Design review of a nanobody against very short patch repair endonuclease

The target, very short patch repair endonuclease from Pseudomonadota: MGSFNLPTTPQRSRIMSAIRGRDNISTERRMVKILRSQKISGWRRHMKLPGSPDFAFPVGHVAVFVHGCFWHGCPRCYKEPRSNVEYWREKIARNRKRDAKVARQLRRLSWRVLSFWEHSLGDADAVAARIRRALINRLG

The starting nanobody, 116 residues long: QVQLVESGGGLVQPGGRLRLSCAASGFTSSIDVMQWYRQSPGTERELVAAINIETGGTDYGDSVKGRFTISRDNAKTTVYLEMNSLKPEDTATYYCSALTTKRTYWGRGTQVTVSS

The site combines a helical stretch at the target's C-terminus, from A128 to L139 and ending in G140, with a patch around K39, I40 and S41 and the loop residue V59. Positions are numbered sequentially along each chain, with no antibody numbering scheme. All structures and binding outcomes here are computed predictions, and none comes from an experiment.

In the starting design, the nanobody's CDR1 rests on the target's I136 and L139, and CDR2 reaches the end of that helix and the V59 loop. CDR3 lies along the target's R132 and R133 and extends to K39. The framework also takes part, with Y37 and W106 hydrogen bonding to the target backbone at S41 and K39, respectively. Each variant is a single mutation of the running best, which at the outset is this design.

T104S, in CDR3, is predicted to diminish binding. The original threonine packs against the target's K39 and hydrogen bonds to its R132, linking the two parts of the site. Serine keeps the hydroxyl but lacks the methyl group, and the variant has no reliable pose from which to read new contacts. One inference is that a hydroxyl alone is insufficient and that some bulk against K39 also matters.

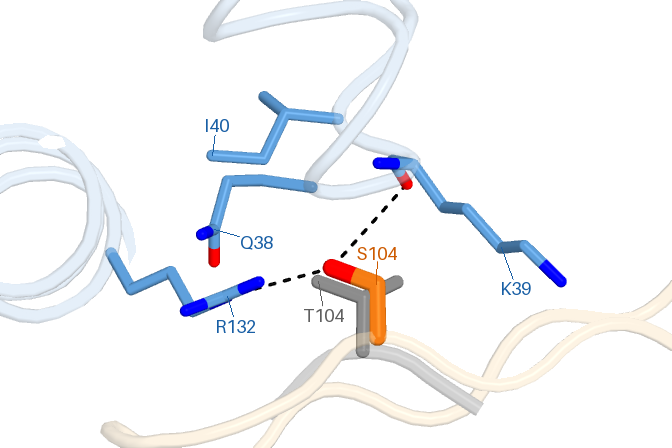
T104S beside the target's Q38, K39, I40 and R132, with the old side chain in gray, the new one in orange and target residues in blue. In every panel, a dashed line is a polar contact in that particular model; the text counts only contacts that most of the models share.

T104D is predicted to bind far worse than the starting design. An aspartate might seem a natural partner for the target's K39 and R132, but the threonine's packing and hydrogen bond give way to a complex that cannot be placed with confidence. A charged group is costly to strip of water, and the neighbouring positive charges may be poorly placed to repay that cost.

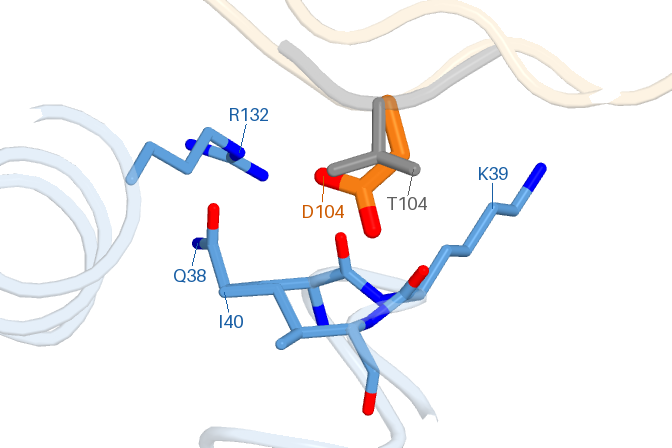
T104D laid onto the earlier design's pose, with the target's Q38, K39, I40 and R132.

In CDR1, D32L sharply diminishes predicted binding. The aspartate packs against the target's I136, so leucine looks like a better chemical match, yet the variant yields no trustworthy pose. The contacts do not explain this. The position may need a polar group facing solvent or supporting the loop.

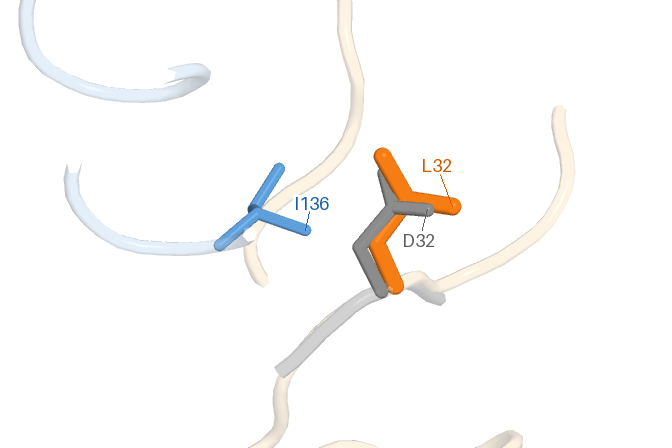
D32L next to the target's I136.

T104A is also predicted to bind much worse. Alanine removes both the hydroxyl that can bond to the target's R132 and the methyl that can pack on K39, and the pose again becomes uncertain. The loss is larger than with serine, which suggests that the polar group has value of its own. The starting design remains the running best.

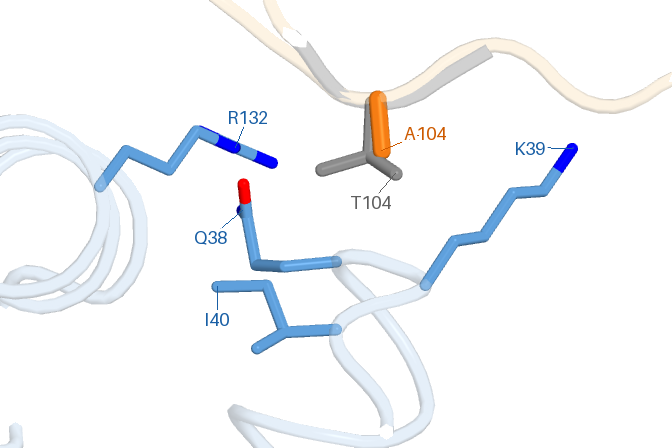
T104A placed on the earlier design's pose, near the target's Q38, K39, I40 and R132.

R103K, in CDR3, is predicted to boost binding. The arginine only grazes the target's R132, and the lysine does the same. Both carry a positive charge, and nothing in their contacts accounts for the gain. The mutation is carried forward into the running best.

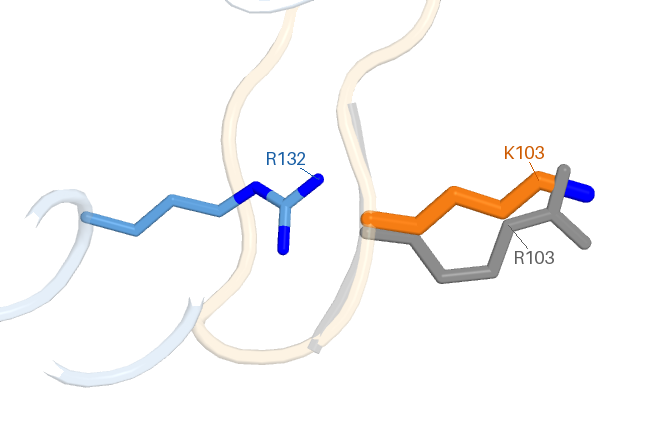
R103K alongside the target's R132.

With T101I, also in CDR3, the nanobody is predicted to bind better. In the running best, the threonine makes only glancing contact with the target's A129, R132 and I136. Isoleucine packs against A129, R133 and I136, and its backbone hydrogen bonds to R132. It keeps threonine's branched shape while replacing the hydroxyl with a larger hydrocarbon group. That probably suits a helix face built from alanine, isoleucine and the aliphatic stems of arginines. I101 joins K103 in the running best.

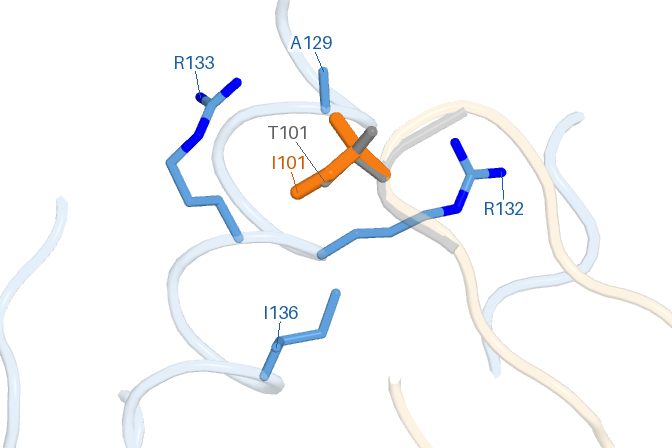
T101I with the target's A129, R132, R133 and I136.

T58M, in CDR2, leaves predicted binding about the same. Threonine sits at the very edge of the target's L139, and methionine comes no closer to packing on it despite its length. Extra hydrophobic surface seems to offer little where it does not settle against the target. T58 stays.

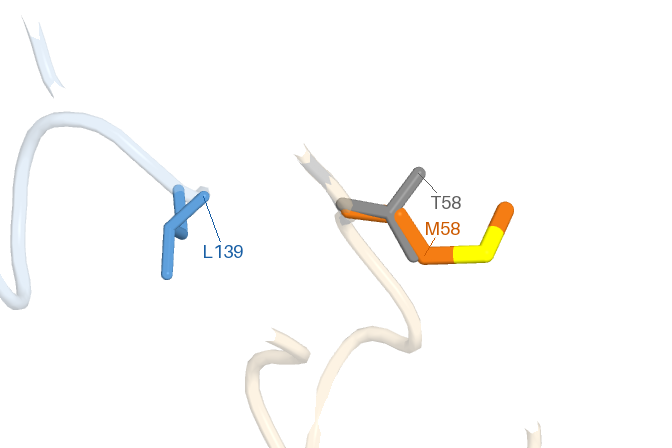
T58M near the target's L139.

D59K, at the next CDR2 position, is predicted to boost binding. The nanobody's aspartate packs on the target's V59 and hydrogen bonds to the backbone of G60. Lysine gives up those contacts and packs on the target's L139, which its long methylene chain is well suited to cover.

The surrounding contacts shift as well. The nanobody's A50 now packs on L139 and its L99 on I136, while N52 moves from L139 to G140 and T55 loses its hydrogen bond to the L139 backbone. The gain plausibly comes from better nonpolar coverage of the helix end, although the effects of shape and reversed charge cannot be separated. The running best now carries I101, K103 and K59.

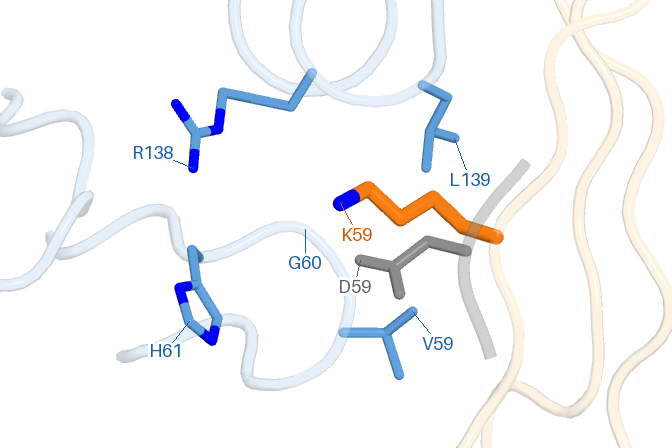
D59K among the target's V59, G60, H61, R138 and L139.

T100Q makes no appreciable difference to predicted binding. This CDR3 threonine only brushes the target's R132 and I136, as does the longer glutamine. Although its neighbours L99 and I101 both pack on the helix, position 100 appears to contribute little directly, and the mutation is not kept.

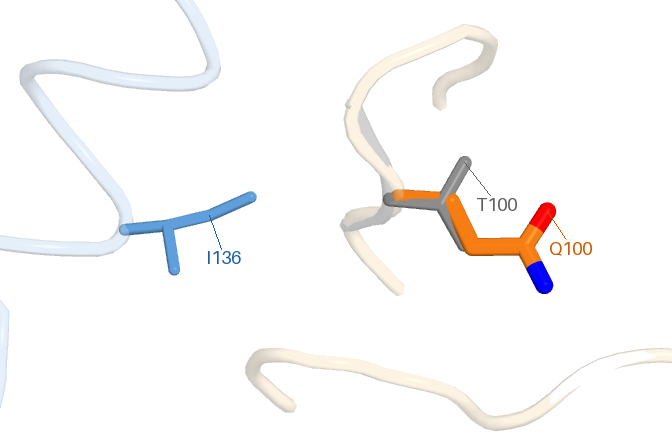
T100Q beside the target's I136.

T104N is predicted to bind about as well as the running best. Asparagine preserves the threonine's packing on the target's K39 and its hydrogen bond to R132, and adds packing on I40. Elsewhere, the nanobody's L99 gains contact with L135, while I101 no longer packs on A129. Set beside serine, alanine and aspartate, which were tried in the starting design, this suggests that the position needs an uncharged polar side chain large enough to do both jobs. T104 is retained.

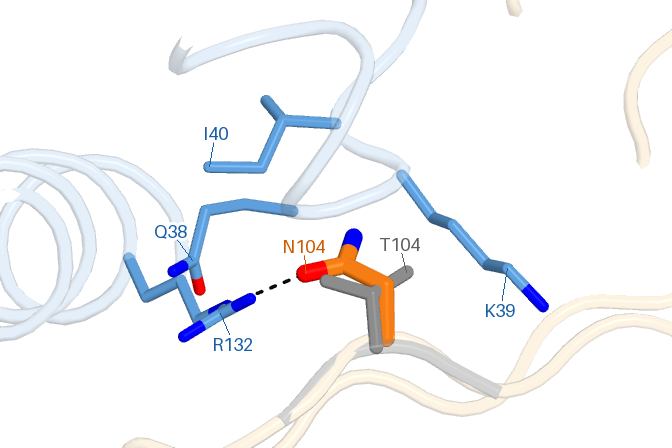
T104N with the target's Q38, K39, I40 and R132.

K103R, which restores the original arginine, has a neutral effect on predicted binding. Either side chain makes only marginal contact with the target's R132. The earlier advantage of lysine therefore does not reappear once I101 and K59 are present, and it should not be read as a firm preference. The running best keeps K103.

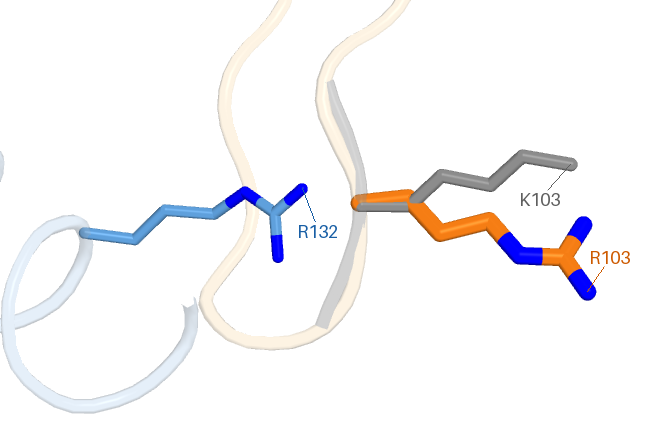
K103R next to the target's R132.

T104E is predicted to diminish binding severely. Glutamate replaces the threonine that engages the target's K39 and R132, and no dependable pose results. Both acidic residues have now fared badly here, in different backgrounds, whereas asparagine is close to aspartate in shape and is tolerated. Negative charge is thus a likely cause, and glutamate's length may add to the difficulty.

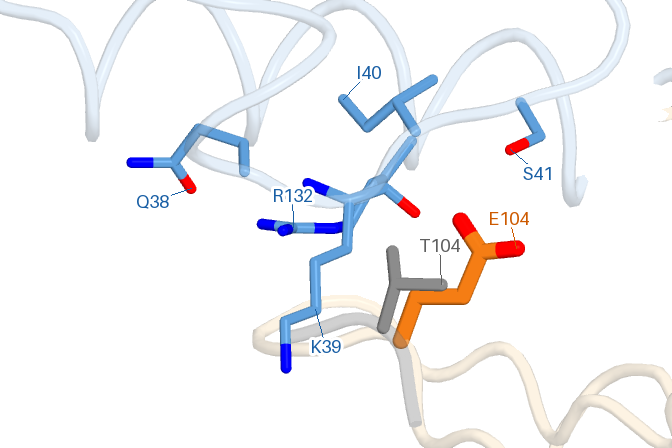
T104E with the target's Q38, K39, I40, S41 and R132.

For D32Q, predicted binding is essentially unchanged. Glutamine packs on the target's I136 just as aspartate does, although in CDR3 L99 loses its packing on R132 and I101 its packing on A129. The negative charge at position 32 appears dispensable. Given the earlier leucine result, polarity or an unbranched reach toward the target may be what allows a replacement here. D32 remains.

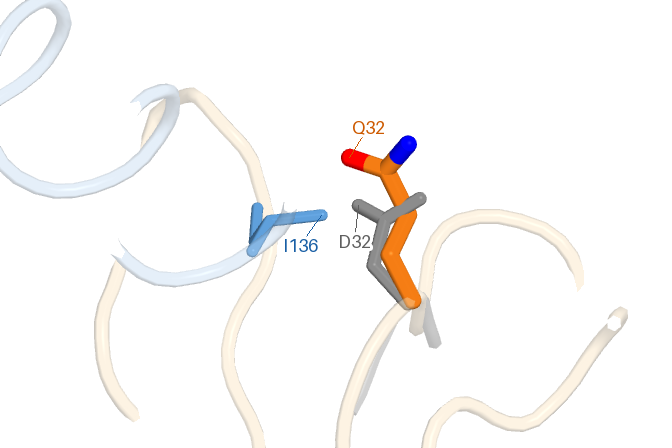
D32Q against the target's I136.

N52S, in CDR2, is predicted to bind on a par with the running best. Asparagine packs on the target's terminal G140, and the smaller serine keeps that contact. The amide is apparently not essential when another small polar group takes its place. With no gain, the mutation is left out.

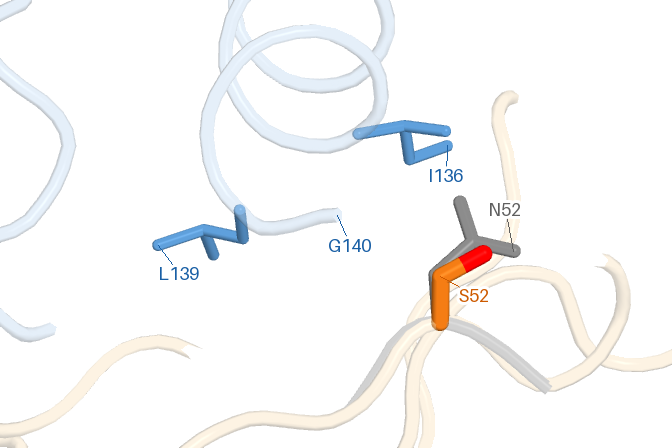
N52S near the target's I136, L139 and G140.

T100S neither boosts nor diminishes predicted binding to any clear degree. Serine, like threonine, stays on the fringe of the target's R132 and I136. A longer and a smaller polar residue have now given the same result, consistent with a position that bears little of the interface. T100 is kept.

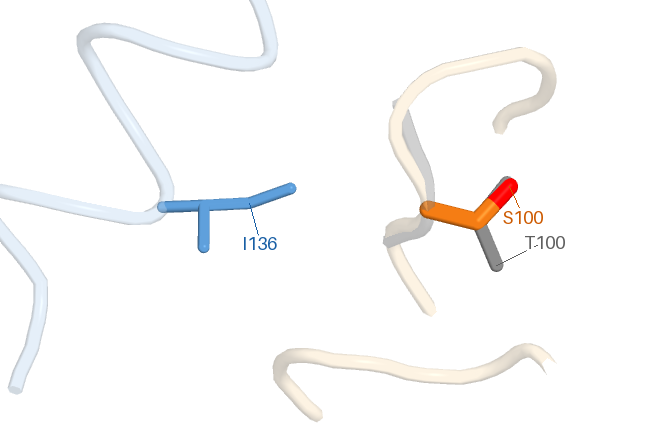
T100S beside the target's I136.

N52V is predicted to bind worse. Valine packs on the target's G140 as asparagine does, so the contacts alone do not reveal the cause. Glycine offers no side chain to bury, and the end of the target chain is rich in polar backbone atoms. A branched hydrocarbon may suit that setting less well than asparagine or serine.

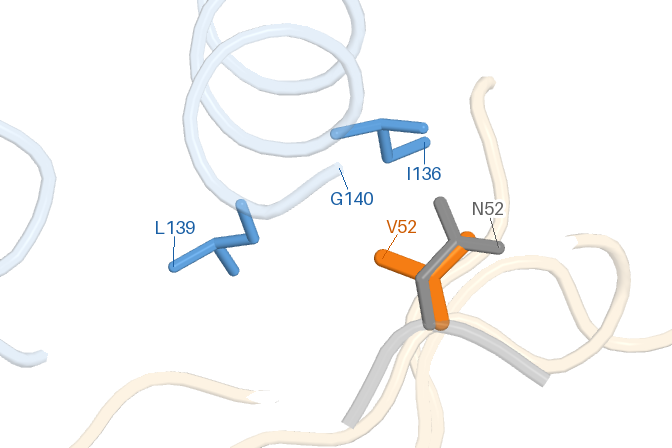
N52V with the target's I136, L139 and G140.

I101E brings a large drop in predicted binding. In the running best, isoleucine packs on the target's A129 and makes a backbone hydrogen bond to R132. Glutamate loses both and forms a salt bridge with R133. A surface ion pair competes with water and seems a poor exchange for a close fit on the helix. Together with the gain from threonine to isoleucine, this points to nonpolar packing as the role of position 101, and I101 stays.

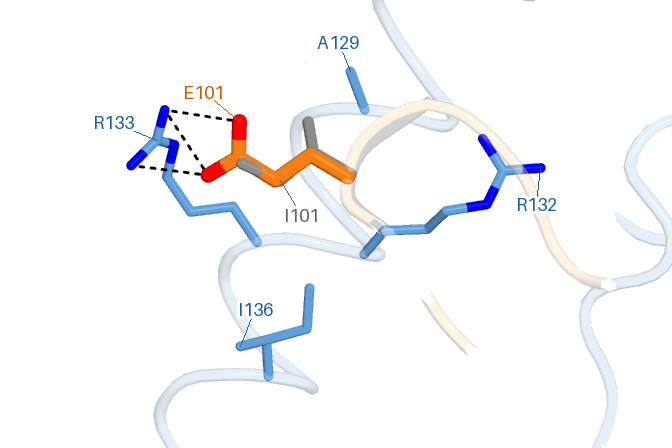
I101E with the target's A129, R132, R133 and I136.

N52Y is predicted to diminish binding. Tyrosine keeps the asparagine's contact with the target's G140 and also packs on I136, but the added contact brings no benefit. The ring may crowd a region where the nanobody's D32, V33 and L99 already meet I136. With serine tolerated and both valine and tyrosine unfavorable, the position seems to prefer a small polar residue. N52 is retained.

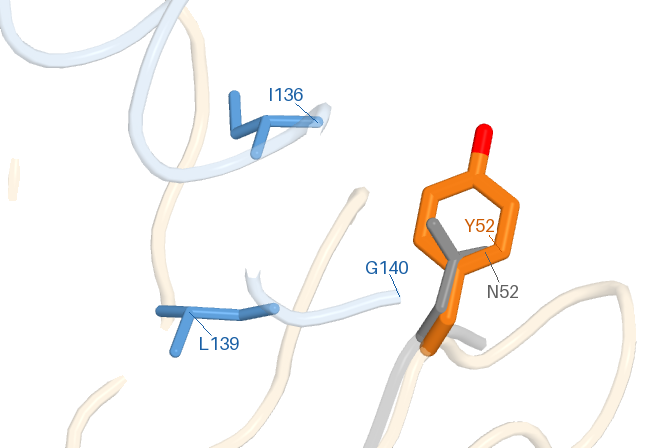
N52Y among the target's I136, L139 and G140.

The best design overall carries D59K, T101I and R103K. It is predicted to bind far better than the starting nanobody, and its modelled interface is confident. That interface also includes a salt bridge between the framework's E44 and the target's R36, which cannot be traced to any one mutation.

The final sequence: QVQLVESGGGLVQPGGRLRLSCAASGFTSSIDVMQWYRQSPGTERELVAAINIETGGTKYGDSVKGRFTISRDNAKTTVYLEMNSLKPEDTATYYCSALTIKKTYWGRGTQVTVSS

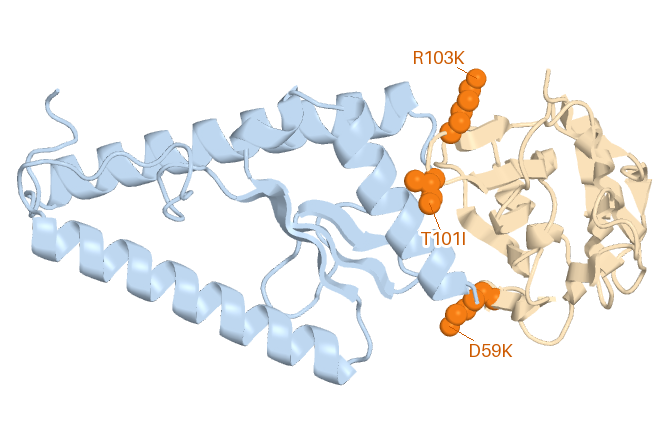
The whole final complex, with the target in pale blue, the nanobody in pale orange and the side chains that differ from the start as orange spheres.

For this target, the predictions favor nonpolar packing along the C-terminal helix, supported by hydrogen bonds to R132 and to the backbone at K39 and S41. On the nanobody, that means a hydrophobic residue such as isoleucine at 101 against the target's A129, and lysine in preference to aspartate at 59, where it covers L139. Position 104 does best with threonine or asparagine, uncharged polar residues that reach both K39 and R132. Position 52 favors asparagine or serine beside G140, and position 32 accepts aspartate or glutamine against I136. The nanobody's V33, Y37, E44, L47, A50, L99, K102 and W106 also carry the modelled interface, but alternatives to them are untested. Positions 58 and 100 tolerate the changes tried, and 103 takes lysine or arginine in the final background.

The predictions disfavor acidic residues at 101 and 104, however inviting the target's nearby positive charges look. They also weigh against shrinking 104 to serine or alanine, and against leucine at 32 or valine or tyrosine at 52. Added hydrophobic bulk is favored only where it fits closely against the helix, as at 101 and along the lysine chain at 59.